Side-chain recognition between a minibinder and a fungal reductase

A loop methionine, flexible and hydrophobic, lay among aromatic and aliphatic residues at the site examined here. It belonged to the target, 2,5-diamino-6-ribosylamino-4(3H)-pyrimidinone 5'-phosphate reductase from Hypocreales, and against it rested the first helix of a 63-residue minibinder.

Target sequence: MHLRYNVAQSLDGFIAPRDESTSWIVPDESIDFDALHESFDYYIMGRRTWDVMCTLEPNPCLKKTPGSVIVISRTLKQQDHPNITILKDGYIDVIQQLKKRHGKGIWLMGGGWLAAECLEAKLLDAVDVAVIPVLLRDGFKMVEGGLSGSCYKLELQSSERLYSSGILMAKYQVVYE

Starting binder sequence: SLLLALALWFLFILLLFFEPEDRREIYRIFMRVAQEARERGGRGSAEEAWEKFKREVKEYLES

A model of the two together, with the target as the first chain:
């Protein structure tokens, strides 16, 4: 099954601003929720994303098939979280094994450092992006990386403009050389 | 805060995790709360919006 990075970002490549600004624009009517039928067998996230999910009541991660939510963390203890999978070391090998299975797919939920590690291991198969018509000028990058970073080519598979919002939805396949 | 900095990305995540029949109402809640925060502006309004969003979604799901 494929590993997909599905993310919303500003036009200039940020998934979030650094400050408490509320100036970002959210579309009001163009999202077709019936078309959002992508389903996944596994959901992989970093610790920060997990912490946000835990602030929700009920926590929607706990409605997923037990063990299908995978949190990459050095500090969380598996015994405290029986319904999710916590990986500390060797998670790249675990992802490699999951990709060999037949299934719907694996959602890489981010963030940008985990996405970069998956790219470097040649594990990321797809980047699905919602490009929001805003320039943030600073923030957390969609994919983090050092100044010596590799370049990764993408092939456009599909694109769609959402009518009222000006959001560009695009699906890319990652090309490894 | 960092949580609100992820708001658009997080909306897609949240919608995919909730049941299909709830997605439209959760989206309406998010859009209303976001609009109110944008109109108020200022320091801390994003954090207030996130707390309000969480509260209203919980109330909806429990009704």
């Amino acid at each position: 099954m494929h590993l997909r990075y599905n993310v919303a970002q500003s036009l200039d490549g940020f998934i979030a601003p650094r400050d408490e600004s509320t100036s970002w624009i959210v579309p009001d009517e163009s999202i077709d929720f019936d078309a959002l039928h992508e389903s996944f067998d596994y959901y992989i996230m970093g610790r920060r994303t997990w912490d946000v999910m835990c602030t929700l009541e009920p926590n929607p991660c706990l409605k997923k098939t037990p063990g299908s939510v995978i949190v990459i963390s050095r500090t969380l203890k598996q015994q405290d979280h029986p319904n999710i999978t916590i990986l500390k070391d060797g998670y790249i090998d675990v992802i490699q094994q999951l990709k060999k299975r037949h299934g719907k797919g694996i959602w890489l939920m981010g963030g940008g450092w985990l996405a970069a590690e998956c790219l470097e291991a040649k594990l990321l198969d797809a980047v699905d992006v919602a490009v929001i018509p805003v320039l943030l000028r600073d923030g957390f990058k969609m994919v983090e990386g050092g100044l010596s970073g590799s370049c990764y080519k993408l092939e456009l598979q599909s694109s769609e403009r959402l009518y009222s919002s000006g959001i560009l939805m695009a699906k890319y396949q990652v090309v490894y050389e | 805060s960092l949580l609100l900095a992820l708001a658009l990305w997080f909306l897609f995540i949240l919608l995919l995790f909730f049941e299909p029949e709830d997605r439209r109402e959760i989206y309406r809640i998010f859009m209303r709360v976001a609009q109110e925060a944008r109109e108020r502006g200022g320091r801390g309004s994003a954090e207030e919006a996130w707390e309000k969003f969480k509260r209203e979604v919980k109330e909806y799901l429990e009704s």

All structures and binding effects described here were computed, and none was measured.

The first variant changed the binder's leucine 16 to methionine and glutamate 39 to arginine, and predicted binding stayed put. Leu16 had touched the target's Leu36 and Trp107; the longer methionine kept Trp107 and exchanged Leu36 for Glu38. Position 39 had no lasting contact with either charge. The starting design was retained.

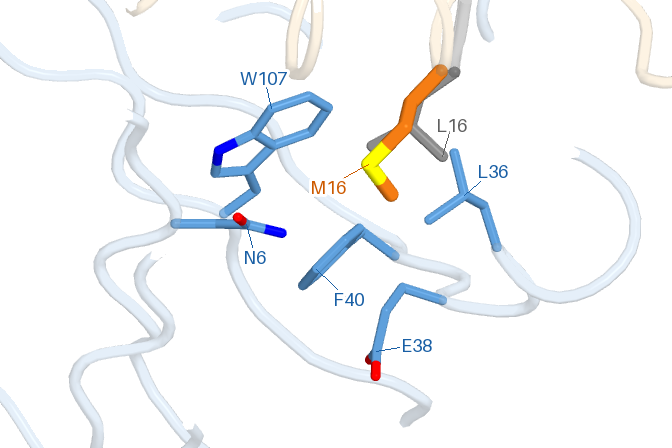
Leucine 16 to methionine, with the old side chain gray, the new one orange, and target residues including Leu36, Glu38 and Trp107 blue. Here and below, any dashes link polar atoms that lie close in one sampled model; a bond that most other predictions lack is treated as absent in the text.

Once phenylalanine 30 to glutamate and alanine 34 to glutamate were introduced, the binder was predicted to be weaker. Neither original residue had steadily touched the target, and the variant could not be placed with confidence, so contacts offered no explanation. Two negative charges a turn apart may have disturbed the second helix or its packing. Both mutations were dropped.

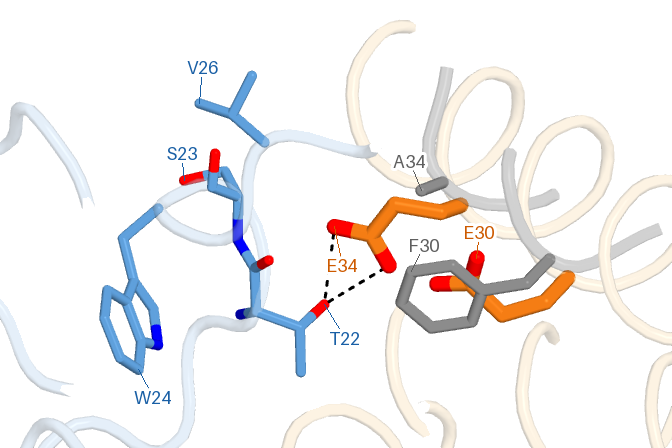
Phenylalanine 30 to glutamate and alanine 34 to glutamate, with target Thr22, Ser23, Trp24 and Val26.

The binder with isoleucine 13 to tyrosine and arginine 43 to histidine was computed to be comparable to the starting design. Tyr13 kept the contact with target Trp107 but lost Met109, while the binder's Leu8 gained target Gln9, Ser10 and a backbone hydrogen bond with Ile15. Gains and losses may have balanced. Position 43 made no steady contact, and neither mutation was kept.

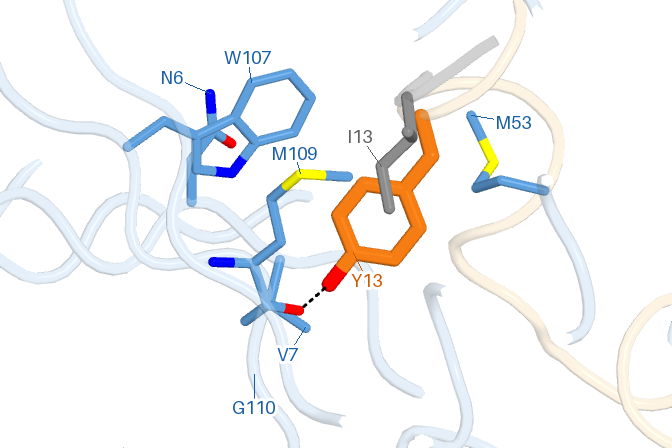
Isoleucine 13 to tyrosine, with target Met53, Trp107 and Met109.

The variant combining alanine 7 to serine and tryptophan 9 to histidine was expected to bind more avidly than the starting design. Ser7 met target Ala16, where alanine had lacked a partner. Trp9 had lain against target Val7, Met109 and Gly110; His9 kept Val7, reached Ile15 and hydrogen-bonded to the backbone of Met109, the loop methionine. A smaller ring able to donate or accept a hydrogen bond plausibly suited this exposed backbone, although the two mutations were not separated. This became the best design so far.

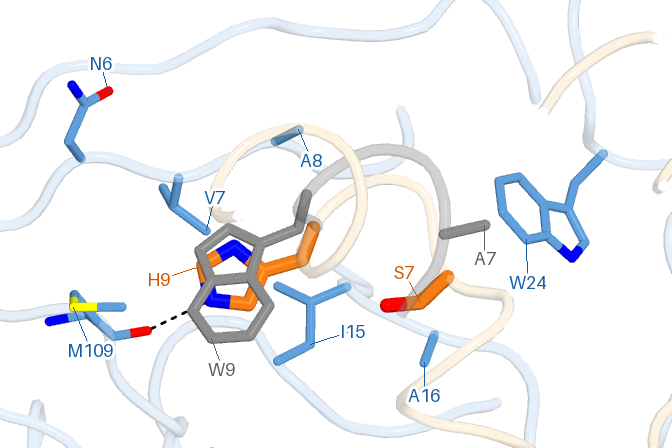
Alanine 7 to serine and tryptophan 9 to histidine, with target Val7, Ile15, Ala16 and Met109.

With leucine 3 to alanine and leucine 8 to methionine, predicted binding went up. Leu3 had rested on the target loop from Arg18 to Glu20, a region that alanine only grazed. Met8 retained leucine's contacts with target Trp24 and Ile132 and added Ile25, perhaps because an unbranched chain could follow that hydrophobic surface further. The binder's Leu2, Leu6 and His9 also gained contacts. Both mutations were carried forward.

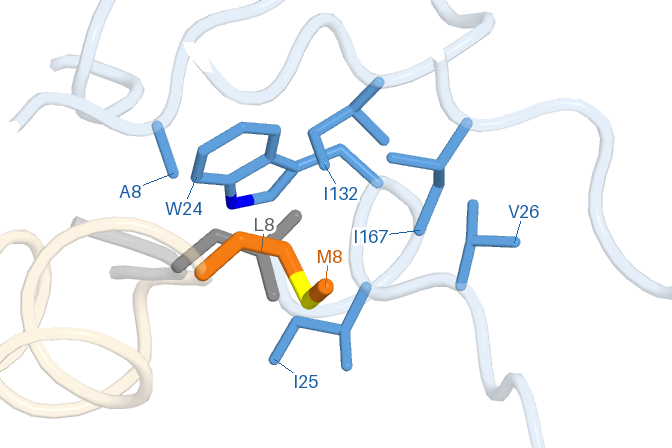
Leucine 8 to methionine, with target Trp24, Ile25 and Ile132.

Once serine 7 to tryptophan and arginine 38 to leucine were introduced, modelled binding became far weaker. Ser7 had fitted against target Ala16 and Trp24, whereas the bulky indole found no stable partner. Leu38 touched target Thr22 and Ile25 but lost arginine's hydrogen bond to the Thr22 backbone. Several contacts near the binder's amino terminus also vanished, suggesting a displaced loop. Either mutation could have been responsible, and both were discarded.

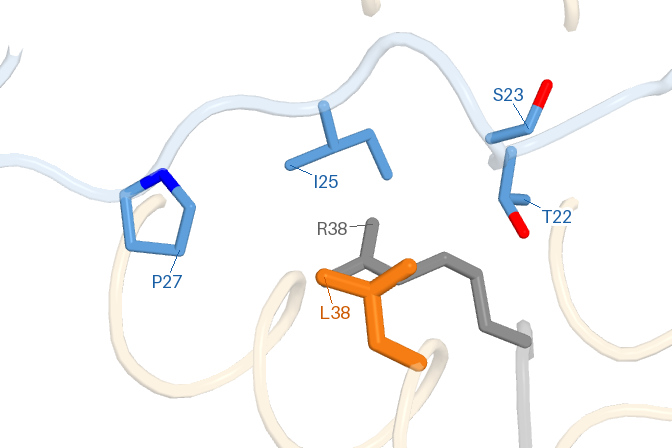
Arginine 38 to leucine, with target Thr22, Ser23 and Ile25.

The binder with histidine 9 to serine and phenylalanine 30 to leucine was predicted to be much weaker than the best design so far. Serine preserved the contact with target Val7 and a hydrogen bond to the Ala8 backbone, but lost Ile15 and the bond to Met109, presumably for lack of reach. Leu30 lost the contact that phenylalanine had by then made with target Ile25. The two losses could not be weighed separately, and the pair was set aside.

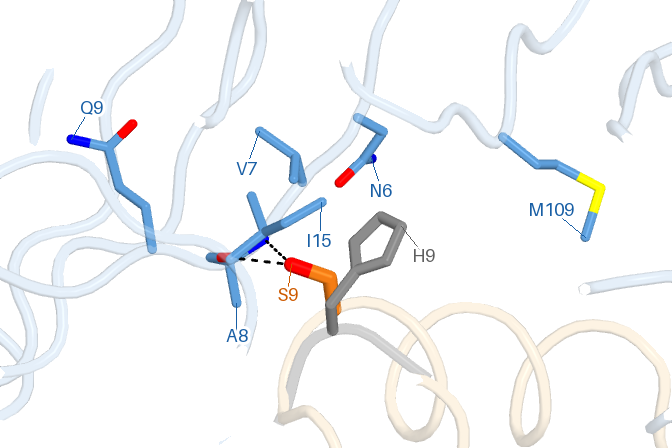
Histidine 9 to serine, with target Val7, Ala8, Ile15 and Met109.

The variant carrying leucine 14 to tyrosine and alanine 34 to isoleucine was expected to bind about as well as the best design so far. Tyr14 kept target Leu56 and traded Met53 for Pro60. Ile34 lay against target Thr22 and Ile25 but lacked alanine's backbone hydrogen bond to Thr22. The added bulk seemed only to redistribute contacts, and it was not adopted.

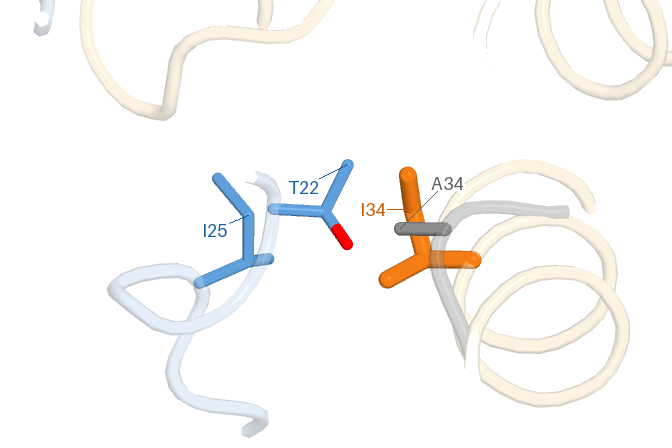
Alanine 34 to isoleucine, with target Thr22 and Ile25.

After alanine 3 to leucine and arginine 23 to glutamine, computed binding held level. The restored leucine again covered target Arg18 to Glu20, while Gln23 stayed on target Phe33 without arginine's hydrogen bond to its backbone. This suggested that Met8 had mattered more than Ala3 in their joint gain, though the second mutation clouded the comparison. The design was left as it stood.

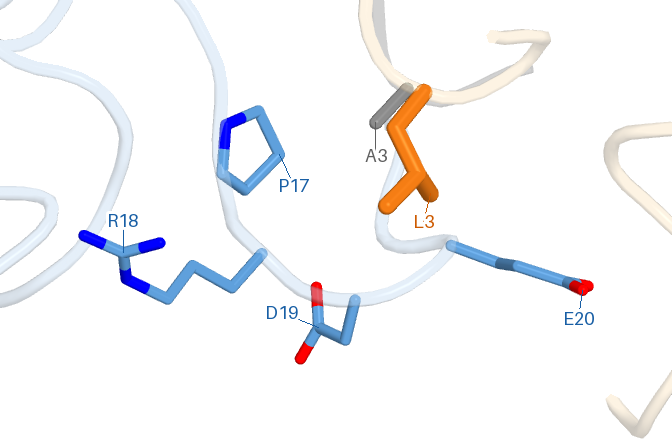
Alanine 3 to leucine, with target Arg18, Asp19 and Glu20.

Once leucine 16 to alanine and phenylalanine 18 to tyrosine were introduced, the binder was predicted to be tighter. Ala16 gave up target Leu36, kept Trp107, met His37 and formed a hydrogen bond from its backbone to Lys64. A smaller side chain may have let the helix settle closer, consistent with a new contact between binder Ile13 and target Thr49. Tyr18 rested on target Pro60 as phenylalanine had, but a contribution from it could not be excluded. This variant became the best design so far.

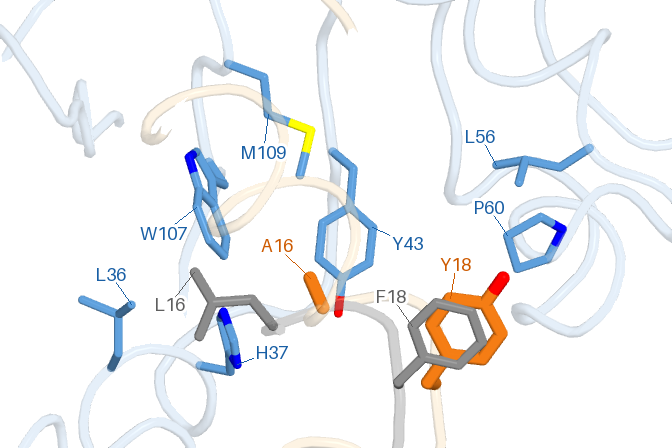
Leucine 16 to alanine and phenylalanine 18 to tyrosine, with target Leu36, His37, Pro60 and Trp107.

The binder with leucine 2 to valine and arginine 24 to alanine was comparable in modelled affinity to the best design so far. Valine maintained the contact with target Glu20. Alanine lost all of arginine's interactions, including hydrogen bonds to the backbone of target Glu29 and Ile31. Such bonds may be worth little where water can replace them. Neither mutation was retained.

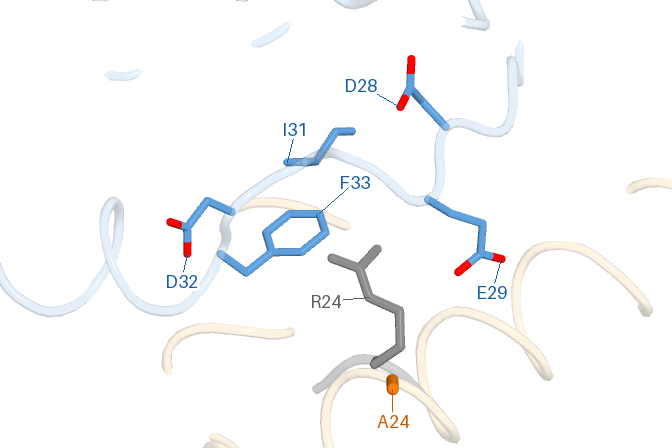
Arginine 24 to alanine, with target Glu29, Ile31 and Phe33.

The variant pairing phenylalanine 10 to tyrosine with phenylalanine 17 to alanine was expected to bind far less avidly than the best design so far. Phe17 had been surrounded by target Tyr43, Met45, Met53, Pro60, Cys61, Lys64 and Met109, of which alanine reached only Pro60. Emptying this largely hydrophobic pocket was the likelier cause, although Tyr10 also lost target Met53. The variant was rejected.

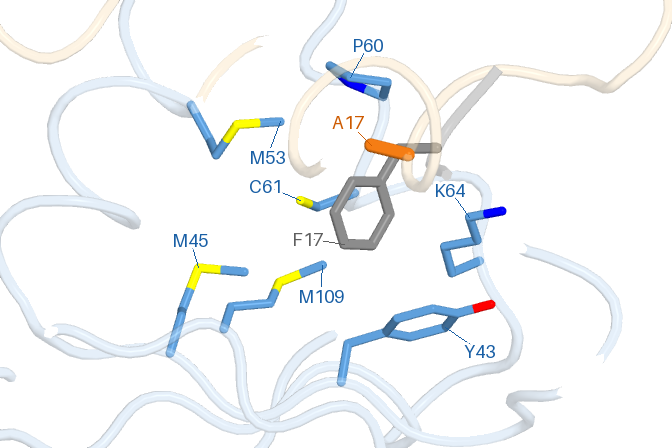
Phenylalanine 17 to alanine, with target Tyr43, Met45, Met53, Pro60 and Met109.

With leucine 2 to tyrosine and isoleucine 13 to methionine, predicted binding scarcely moved. Tyr2 added a backbone hydrogen bond to its existing partner, target Glu20, and Met13 touched target Thr49 and Met109 just as isoleucine had. Having also accepted tyrosine, position 13 appeared tolerant of sizeable side chains of different shapes. The mutations were not carried forward.

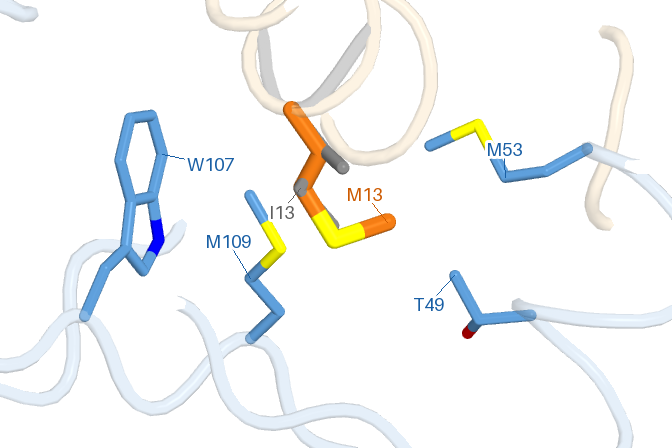
Isoleucine 13 to methionine, with target Thr49 and Met109.

Once phenylalanine 12 to isoleucine and arginine 23 to glutamine were introduced, the binder was computed to be neither tighter nor weaker. Ile12 kept a backbone hydrogen bond to target His37 and found Trp107, but surrendered Ala8, Ile31, Phe33, Leu36 and Ala130. Gln23 lost a salt bridge with target Asp34 while removing a positive charge near target Lys64, effects that may have cancelled. The contacts did not explain why so much lost packing cost so little. The earlier residues stayed.

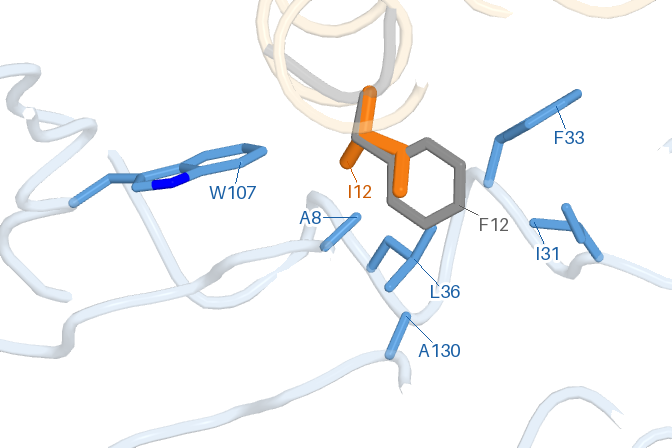
Phenylalanine 12 to isoleucine, with target Ile31, Phe33, Leu36 and Trp107.

The binder with phenylalanine 10 to methionine and alanine 37 to isoleucine roughly matched the best design so far in predicted affinity. Methionine covered the same target residues as the ring, Thr49, Val52 and Met53, implying that this patch did not require an aromatic partner. Position 37 only brushed target Thr22 with either side chain. Neither mutation was taken up.

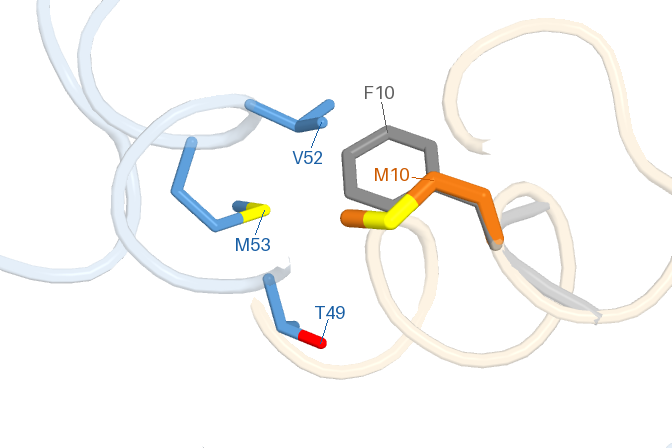
Phenylalanine 10 to methionine, with target Thr49, Val52 and Met53.

The variant with arginine 23 to phenylalanine and methionine 31 to glutamine was expected to bind about as avidly as the best design so far. Phe23 kept target Phe33 and, like glutamine before it, shed both the attraction to Asp34 and the likely repulsion from Lys64. The more polar Gln31 held target Pro27 but left Ile25 and Val26. New contacts from the binder's Leu15 and Ala16 may have compensated. The design remained unchanged.

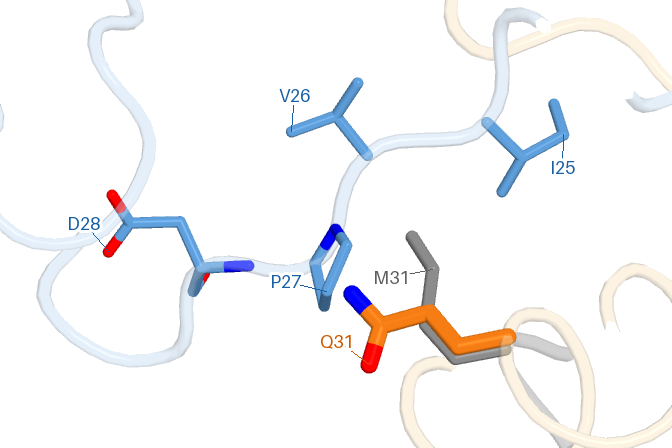
Methionine 31 to glutamine, with target Ile25, Val26 and Pro27.

With phenylalanine 10 to methionine and arginine 24 to lysine, modelled binding stayed put. Met10 again reproduced the ring's contacts. Lys24 kept the positive charge but, like alanine, made no lasting contact, supporting the inference that arginine's hydrogen bonds were dispensable here. These mutations were also left behind.

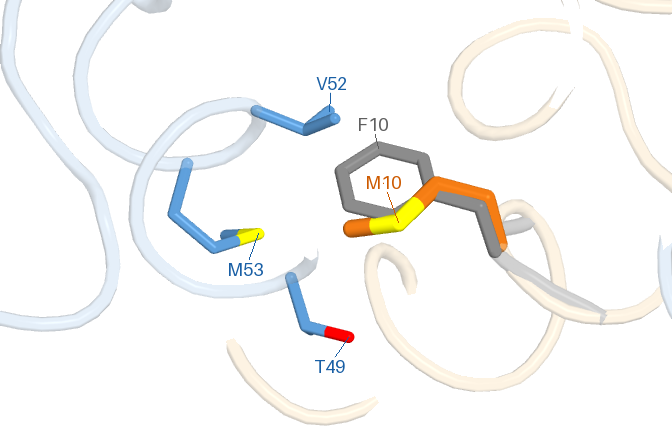
Phenylalanine 10 to methionine, shown beside target Thr49, Val52 and Met53.

The best design overall was therefore the one completed by leucine 16 to alanine and phenylalanine 18 to tyrosine, which already carried Ala3, Ser7, Met8 and His9. It was predicted to bind far better than the starting design, and its interface was modelled with confidence.

Final binder sequence: SLALALSMHFLFILLAFYEPEDRREIYRIFMRVAQEARERGGRGSAEEAWEKFKREVKEYLES

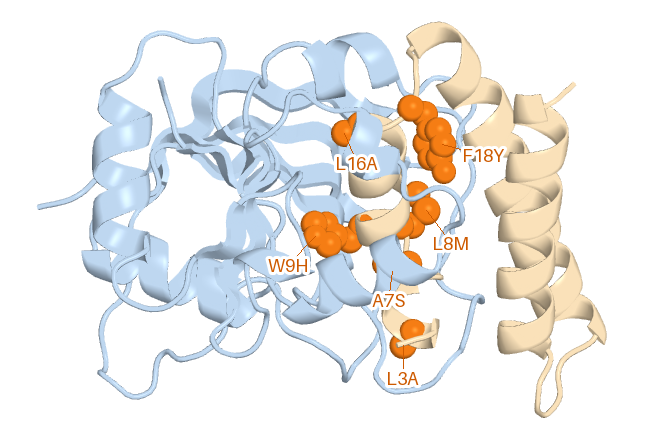
The final complex, with the target pale blue, the binder pale orange and side chains that differ from the start as orange spheres.

For this target, the predictions favored an interface carried by the binder's first helix and the loop before it. They pointed to a large hydrophobic ring at position 17, in the pocket lined by target Tyr43, Met53 and Met109, and to histidine at position 9, bridging the backbone of target Ala8 and Met109. The favored design also had small residues at positions 7 and 16, methionine at 8 against target Trp24, Ile25 and Ile132, and tyrosine at 18 on target Pro60. Positions 10, 12, 13 and 14 accepted other largely hydrophobic side chains, while the arginines at 23 and 24 appeared replaceable.

Because mutations came in pairs, these assignments remained inferences, as did the warnings. The predictions went against variants that emptied the pocket at binder position 17, shortened His9 to serine while removing Phe30, enlarged Ser7 while replacing Arg38, or placed glutamates at positions 30 and 34, which in the final complex lay against the target's hydrophobic Ile25.